The target is a universal stress protein family protein from Geodermatophilaceae.

Target sequence: MTSPPTTPPVVVGYVPNAQGRAALQHGIAEARLRGTGVLVANSAGSDGFADAKRIGEEDDAELQRELAASGVPFEVRRLGSQRSPSEHLVDLAEEVGAPLLVIGLRQRSLVGKLIMGSNAQRILLDATVPVLAVKAS

Starting nanobody binder, numbered sequentially rather than by an antibody scheme: EVQLQESGGGLVQAGGSLRLSCAASGSLSSFSRMGWYRQAPGKQREVVAVIFLLGWTNYVDSVKGRFTISRDNAKNTVYLQMNSLKPEDTAVYYCNVAPRGFIGDREWGKGTLVTVSS

This is the structural model for those sequences.
């Protein structure tokens, strides 16, 4: 049994889709390289529909299992449906003193063009820590 | 609803030490983050130190190496050990907890006054 690392955690913006899982895997890898853990902001099930809440619980359980299997220390923060995910992520990363904020970029279209949503744009403009943006593999 | 009770403030000479405590009670018995903030006369309230559930901490630069934040999760209590106190540390100290995934409606204590004489 050991104390958590003194090095601040890598912060990961997670959604339960291909780019969110890529961000999680890269965040875990970065945490290992740095000798620290991950602080994951989980937006699953953050909308107001009843089916979304049940889906969010299932996705959260899967996330918890993956993090537990990763071997790095971890903490998951759930995001409320009424707040901007980009603002939460930027604030969380600054508050914990994260060395890195990892986010996923949606990659789609027949021509392979990246589509950058408003949350990713806002994070890149507003973050006070380095941002690693990853595409789905 | 959360109730916060700070204690441990007082008058101390420069170079001295104090230990602040804040017990949280109510429906938020498991917090992800707890923290200490301070407000000197005529100034805005500033973060002093925060601690996350797994023990990650962060401090404002002016207190690094002198102050130590810690938590007892079984008691829902956060502590601030303040060593090598300076007159510029004089302020009302507040504890605060941030509910998981919620911004805005933070619960603040009444504060405890720390006065550091030269």
């Amino acid at each position: 049994m050991t104390s958590p690392p003194t090095t601040p955690p890598v912060v990961v913006g997670y959604v339960p889709n291909a780019q969110g899982r890529a961000a999680l895997q890269h965040g875990i890898a970065e945490a290992r390289l740095r000798g620290t853990g991950v602080l994951v902001a989980n937006s699953a099930g953050s909308d107001g529909f009843a089916d979304a809440k049940r889906i969010g619980e299932e996705d959260d359980a899967e996330l918890q299992r993956e993090l537990a299997a990763s071997g790095v220390p971890f903490e998951v923060r759930r995001l409320g449906s009424q707040r901007s995910p980009s603002e939460h992520l930027v604030d969380l990363a600054e508050e914990v003193g994260a060395p890195l904020l990892v986010i996923g970029l949606r990659q789609r279209s027949l021509v392979g063009k990246l589509i950058m949503g408003s949350n990713a744009q806002r994070i890149l403009l507003d973050a006070t820590v380095p941002v690693l943006a990853v595409k789905a593999s | 609803e959360v109730q916060l009770q700070e204690s441990g403030g007082g008058l101390v000479q420069a170079g001295g030490s104090l230990r602040l405590s804040c017990a949280a009670s109510g429906s938020l018995s498991s917090f992800s983050r707890m923290g200490w903030y301070r407000q000197a006369p005529g100034k805005q309230r500033e973060v002093v130190a925060v601690i996350f559930l797994l023990g990650w901490t962060n401090y404002v630069d002016s207190v690094k190496g002198r102050f130590t934040i810690s938590r007892d999760n079984a008691k829902n209590t956060v502590y601030l050990q303040m060593n090598s106190l300076k007159p510029e540390d004089t302020a009302v100290y507040y504890c605060n907890v941030a509910p998981r995934g919620f911004i805005g409606d933070r619960e603040w204590g009444k504060g405890t006054l720390v006065t550091v004489s030269s």

All structures and changes in binding described here are computed, not measured.

The L28G+L53A variant is predicted to bind about as well as the starting design. Binder position 28, in CDR1, makes no lasting target contact as either residue. Position 53, in CDR2, hydrogen-bonds to target E75 through its backbone, which alanine does just as leucine did. Neither leucine side chain appears essential, and the starting design remains the baseline.

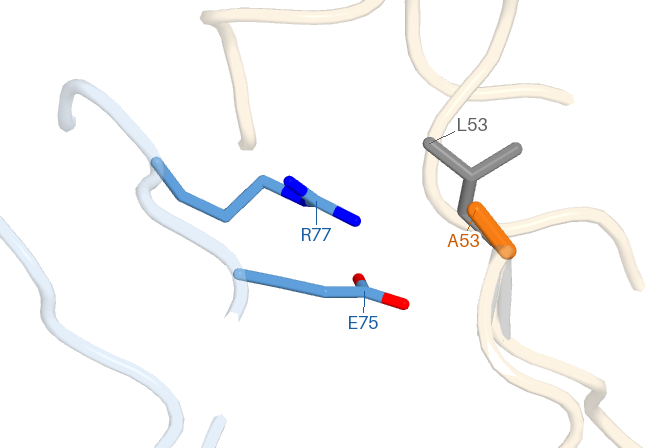
L53A near target E75 and R77, with the old side chain in gray, the new one in orange and target residues in blue. Only one of the repeated predictions is pictured each time, with dashes for its possible hydrogen bonds; the description keeps to bonds found in a majority of the models.

Predicted binding strength for F52L+G55N is lower than for the baseline. In CDR2, F52 rests against target L39, L92, E95 and V96, a largely hydrophobic patch, while G55 only grazes target P4. The variant cannot be placed reliably on the target, so its contacts are unknown. Losing the broad aromatic ring is the likelier cause, and neither substitution is kept.

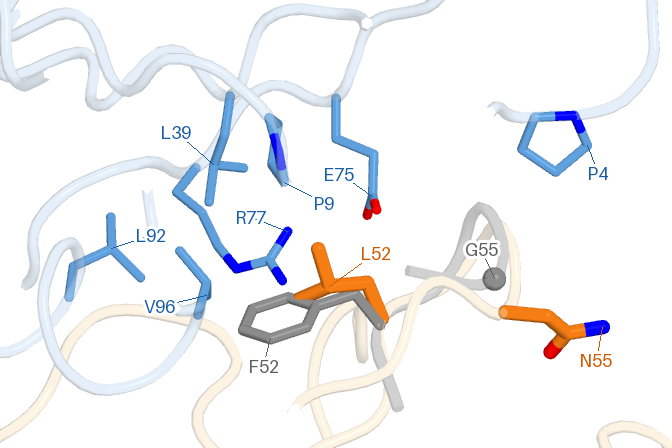
F52L+G55N with target P4, P9, L39, E75, R77, L92 and V96.

Carrying G55N+A98D, the binder is expected to bind better than the baseline. A98 in CDR3 has no steady partner, whereas D98 forms a salt bridge with R77 on a target strand. Binder F102 also gains contact with target R78. N55 brushes target P4 much as glycine did, so the new charge pair is the more plausible source of the gain. This variant becomes the baseline.

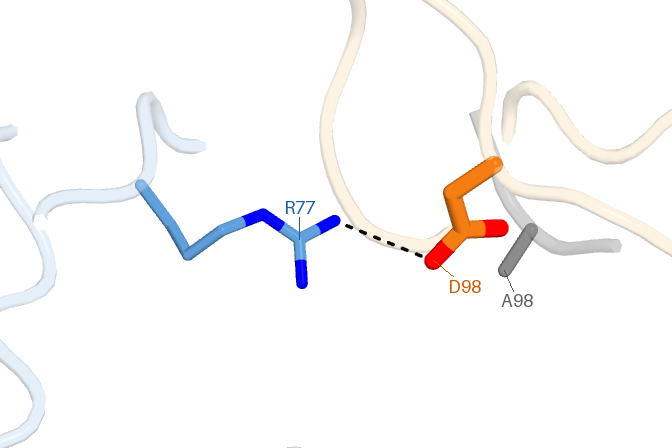
A98D beside target R77.

With S32N+W56M, predicted binding deteriorates sharply. S32 in CDR1 hydrogen-bonds to target R77. W56 in CDR2 lies against target P9 and G37 and hydrogen-bonds to the backbone of target P5 and T7. No dependable binding mode emerges for the variant. Methionine has neither the flat ring nor the hydrogen-bond donor of tryptophan, which could explain the loss, though S32N may contribute. The baseline stays.

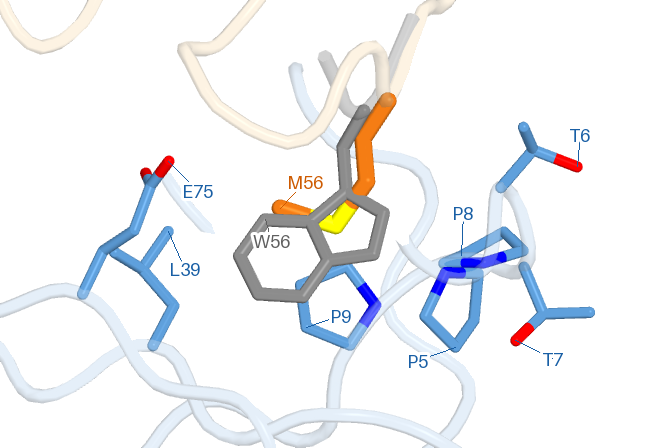
W56M with target P5 through P9, L39 and E75.

In the F52L+I103F mutant, modelled binding is diminished. L52 keeps target V96 but no longer reaches L39 or L92. In CDR3, I103 sits against target H88; F103 instead meets target R77 and L92 and makes a backbone hydrogen bond with G80. Binder W56 gains target P73 but loses its bond to P5. The new contacts apparently do not make up for those lost, and the pair is dropped.

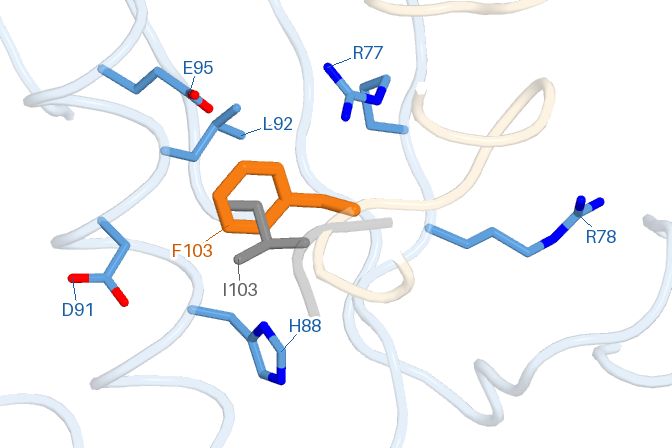
I103F among target R77, R78, H88, D91, L92 and E95.

The predicted effect of T57W+I103N on affinity is strongly detrimental. T57 in CDR2 only skims target V96, and W57 finds a contact with target P5. N103, however, gives up target H88 and merely brushes R78, G80 and R83. Binder F52 picks up target E75, but F102 leaves target R78 and W56 loses its bond to P5. A small polar residue probably fills the site at 103 poorly, although the bulky W57 may share the blame. Neither is kept.

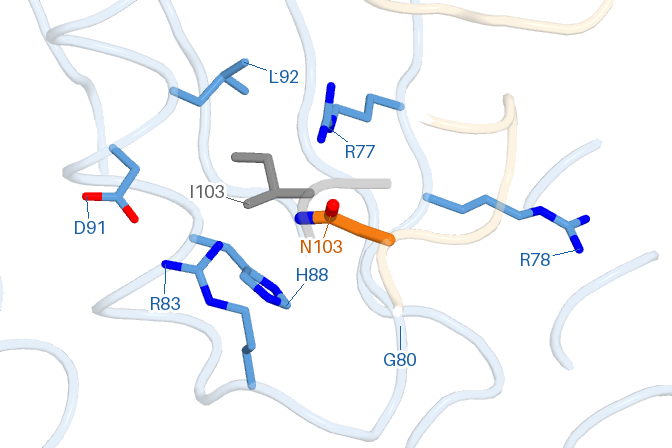
I103N with target R77, R78, G80, R83, H88, D91 and L92.

The N55M+I103L variant is a weaker binder than the baseline in the prediction. M55 loses the faint contact with target P4, and binder W56 again loses its bond to target P5. L103 retains target H88 and adds R77 and L92, so its contacts do not explain the decline. The cause could be leucine's different branching or a disturbance of CDR2 by methionine. The baseline is unchanged.

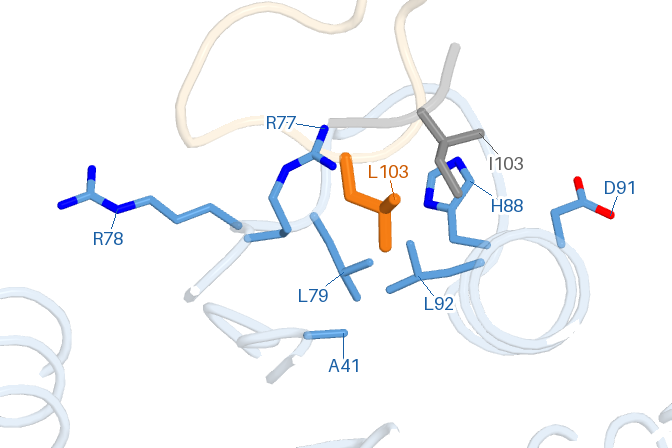
I103L with target A41, R77, R78, L79, H88, D91 and L92.

Computed binding strength for R33Y+R106N is lower than for the baseline. R33 in CDR1 and R106 in CDR3 both form salt bridges with E95 on a target helix. Their neutral replacements leave that glutamate: Y33 leans on target R77, and N106 hardly reaches it. Binder F52 gains target E75, but V50 loses E95 and W56 loses its bond to target T7. This suggests that target E95 needs positive charge nearby, without showing which arginine matters more. Both arginines stay.

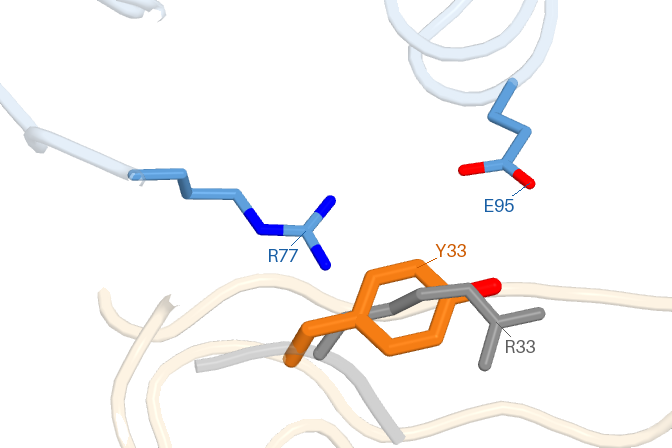
R33Y with target R77 and E95.

Carrying W56L+G104M, the binder is predicted to bind far worse than the baseline, and its position on the target becomes uncertain. Leucine cannot reproduce the hydrogen bonds of W56 to the target backbone, and offers less surface to target P9 and G37. G104 in CDR3 lightly touches target H88, and a methionine there might crowd the helix or restrict the loop. Either substitution could be responsible, and both are discarded.

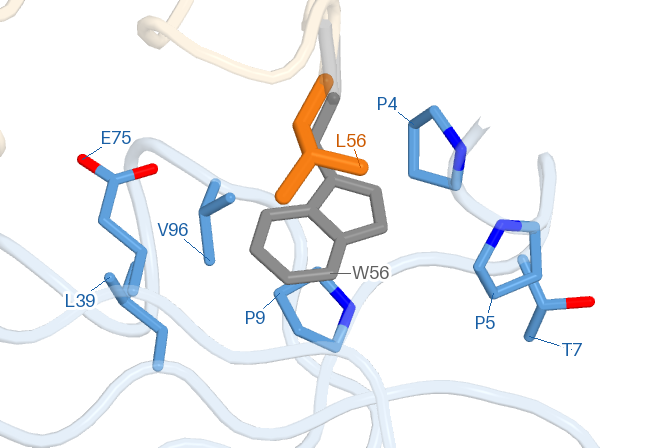
W56L, laid onto the earlier design's pose, with target P4, P5, T7, P9, L39, E75 and V96.

With S32Y+F102Q, predicted binding improves. Y32 trades serine's hydrogen bond to target R77 for packing against that arginine, whose flat, charged end suits an aromatic ring. Q102 keeps the contact with target R78, offering a polar side chain to a polar neighbor. Binder L54 gains target E75. Against this, the bonds from binder L53 to target E75 and from W56 to P5 disappear, as does the salt bridge between D98 and target R77. The contacts only partly explain the gain, and the pair goes into the baseline together.

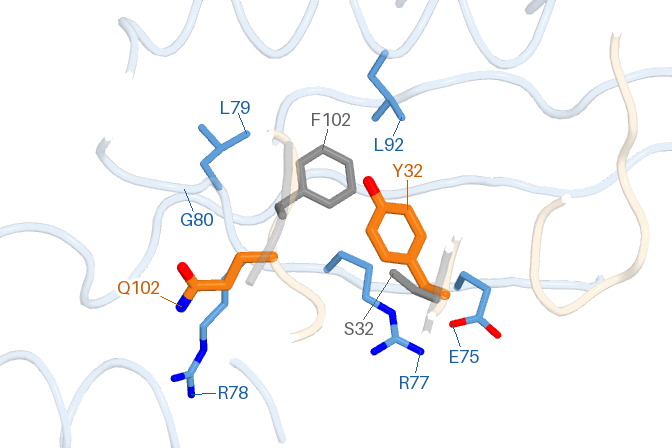
S32Y+F102Q with target E75, R77, R78, L79, G80 and L92.

In the F52Y+L54D mutant, modelled binding is greatly diminished, and no trustworthy complex is obtained. Y52 brings a hydroxyl to the nonpolar site formed by target L39, L92 and V96. L54 in CDR2 covers target P73, F74 and E75, so aspartate would remove hydrophobic contact and put a negative charge near a glutamate. Both changes look chemically unfavorable, but their effects cannot be separated. Neither is carried forward.

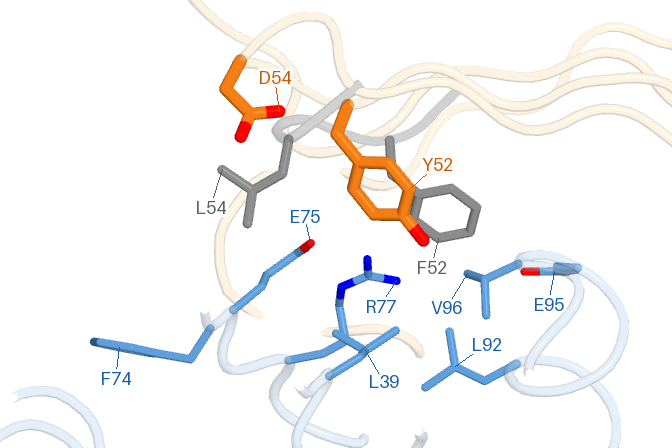
F52Y+L54D with target L39, F74, E75, R77, L92, E95 and V96.

The expected effect of F52L+N55D on affinity is severely detrimental. L52 touches target P9 and V96 but again lets go of L39 and L92, and binder N58 loses its hydrogen bond to the backbone of target E94. Position 55 has no stable contact before or after. The lost packing fits a decline, but the contacts do not account for its size; the added negative charge may also play a part. The baseline stands.

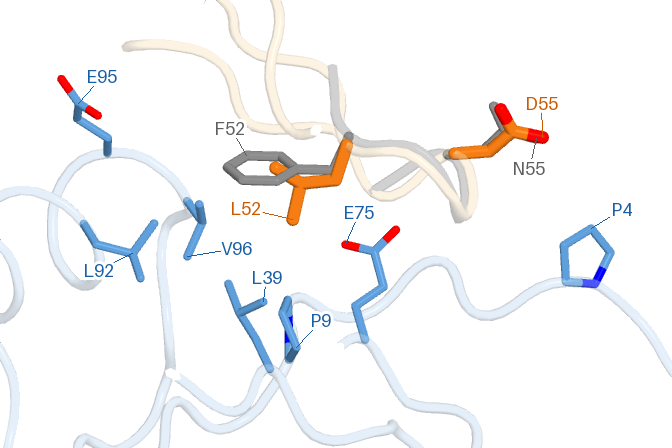
F52L+N55D with target P4, P9, L39, E75, L92, E95 and V96.

The L54V+W56M variant is predicted to be a much weaker binder than the baseline, with no reliable placement on the target. Valine shortens the side chain that spans target P73, F74 and E75, while methionine removes the ring now lying against target P9, G37 and E75. Every variant that replaces W56 has fallen steeply, which points to the tryptophan as an anchor, though it is never changed alone. L54 and W56 are retained.

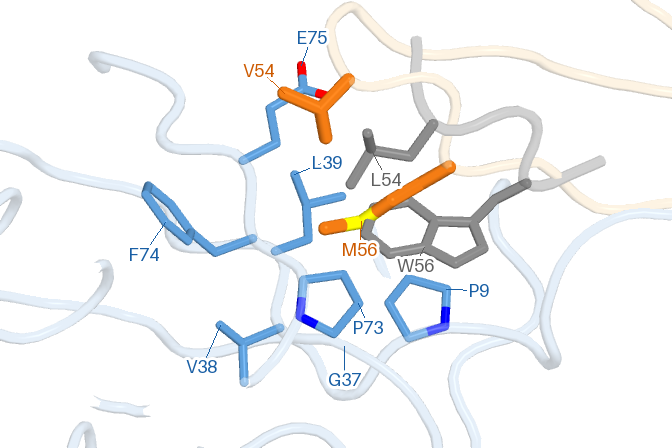
L54V+W56M with target P9, G37, V38, L39, P73, F74 and E75.

Modelled binding strength for F52L+Q102Y is lower than for the baseline. Y102 keeps target R78 and adds G80, but L52 holds only target V96, and binder N58 loses its bond to target E94. Binder L53 and L54 form backbone hydrogen bonds to target E75, L53 at the cost of its packing there, and W56 regains target P5. The pair is not kept. F52L has now accompanied a loss with each of its different partners, suggesting that leucine is too small for this site.

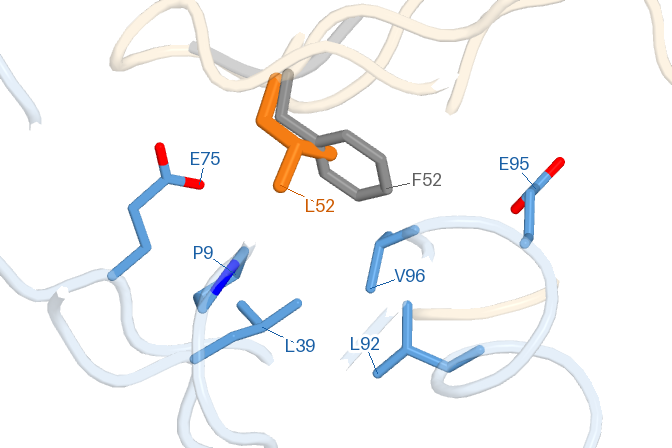
F52L with target P9, L39, E75, L92, E95 and V96.

Carrying L53R+G101D, the binder is predicted to bind better than the baseline. R53 turns a packing contact with target E75 into a salt bridge. G101 in CDR3 scarcely meets target R77, whereas D101 makes backbone hydrogen bonds with target R77 and R78, and both lies against R78 and pairs with its charge. Binder Y32, W56 and D98 gain packing with target E75, V96 and R77, respectively. Binder L54 loses target E75, and I103 loses L92 and its bond to G80. Matching the charges along this strand probably outweighs those losses, and both substitutions are kept.

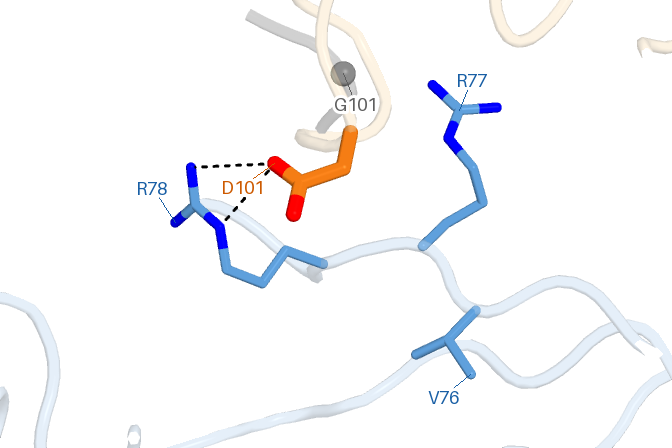
G101D alongside target V76, R77 and R78.

This last baseline is the best design overall. It carries S32Y+L53R+G55N+A98D+G101D+F102Q and is predicted to bind far better than the start, with a confidently modelled interface.

Final sequence: EVQLQESGGGLVQAGGSLRLSCAASGSLSSFYRMGWYRQAPGKQREVVAVIFRLNWTNYVDSVKGRFTISRDNAKNTVYLQMNSLKPEDTAVYYCNVDPRDQIGDREWGKGTLVTVSS

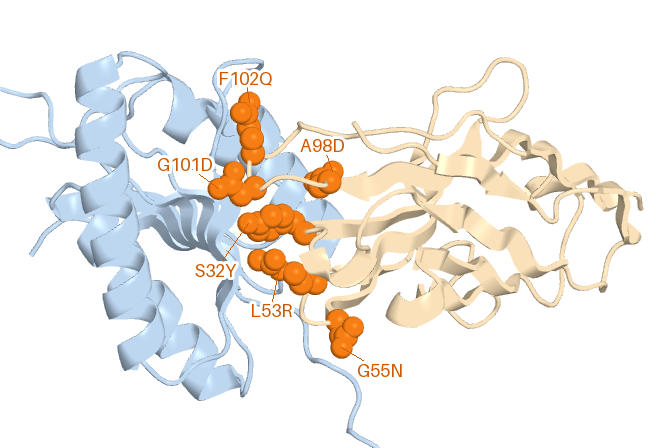
The final complex, with the target in pale blue, the binder in pale orange and side chains that differ from the start as orange spheres.

Against this target, the predictions favor a hydrophobic anchor flanked by matched charges. The anchor is binder F52 on target L39, L92 and V96, with W56 over target P9 and G37 and L54 on P73 and F74. Binder I103 adds a branched nonpolar side chain against target A41, L79 and H88. Variants with smaller or more polar residues at these positions all fare worse, as do those with leucine or phenylalanine at 103.

The target's charged strand favors a positive partner for E75, supplied by binder R53, and acidic partners for R77 and R78, supplied by D98 and D101; in the final model, D98 again forms its salt bridge. Binder Y32 lies against target E75 and R77, and Q102 hydrogen-bonds to R77 and R78. On the helix, target E95 favors keeping binder R33 and R106, supported by hydrogen bonds from framework Y37 and CDR2 N58.

The predictions argue against trimming the aromatic residues at binder 52 and 56, neutralizing both arginines, or adding acidic residues at 54 and 55. Because every variant changes a pair of residues, these preferences are inferences, best supported where a pattern recurs, as for F52 and W56.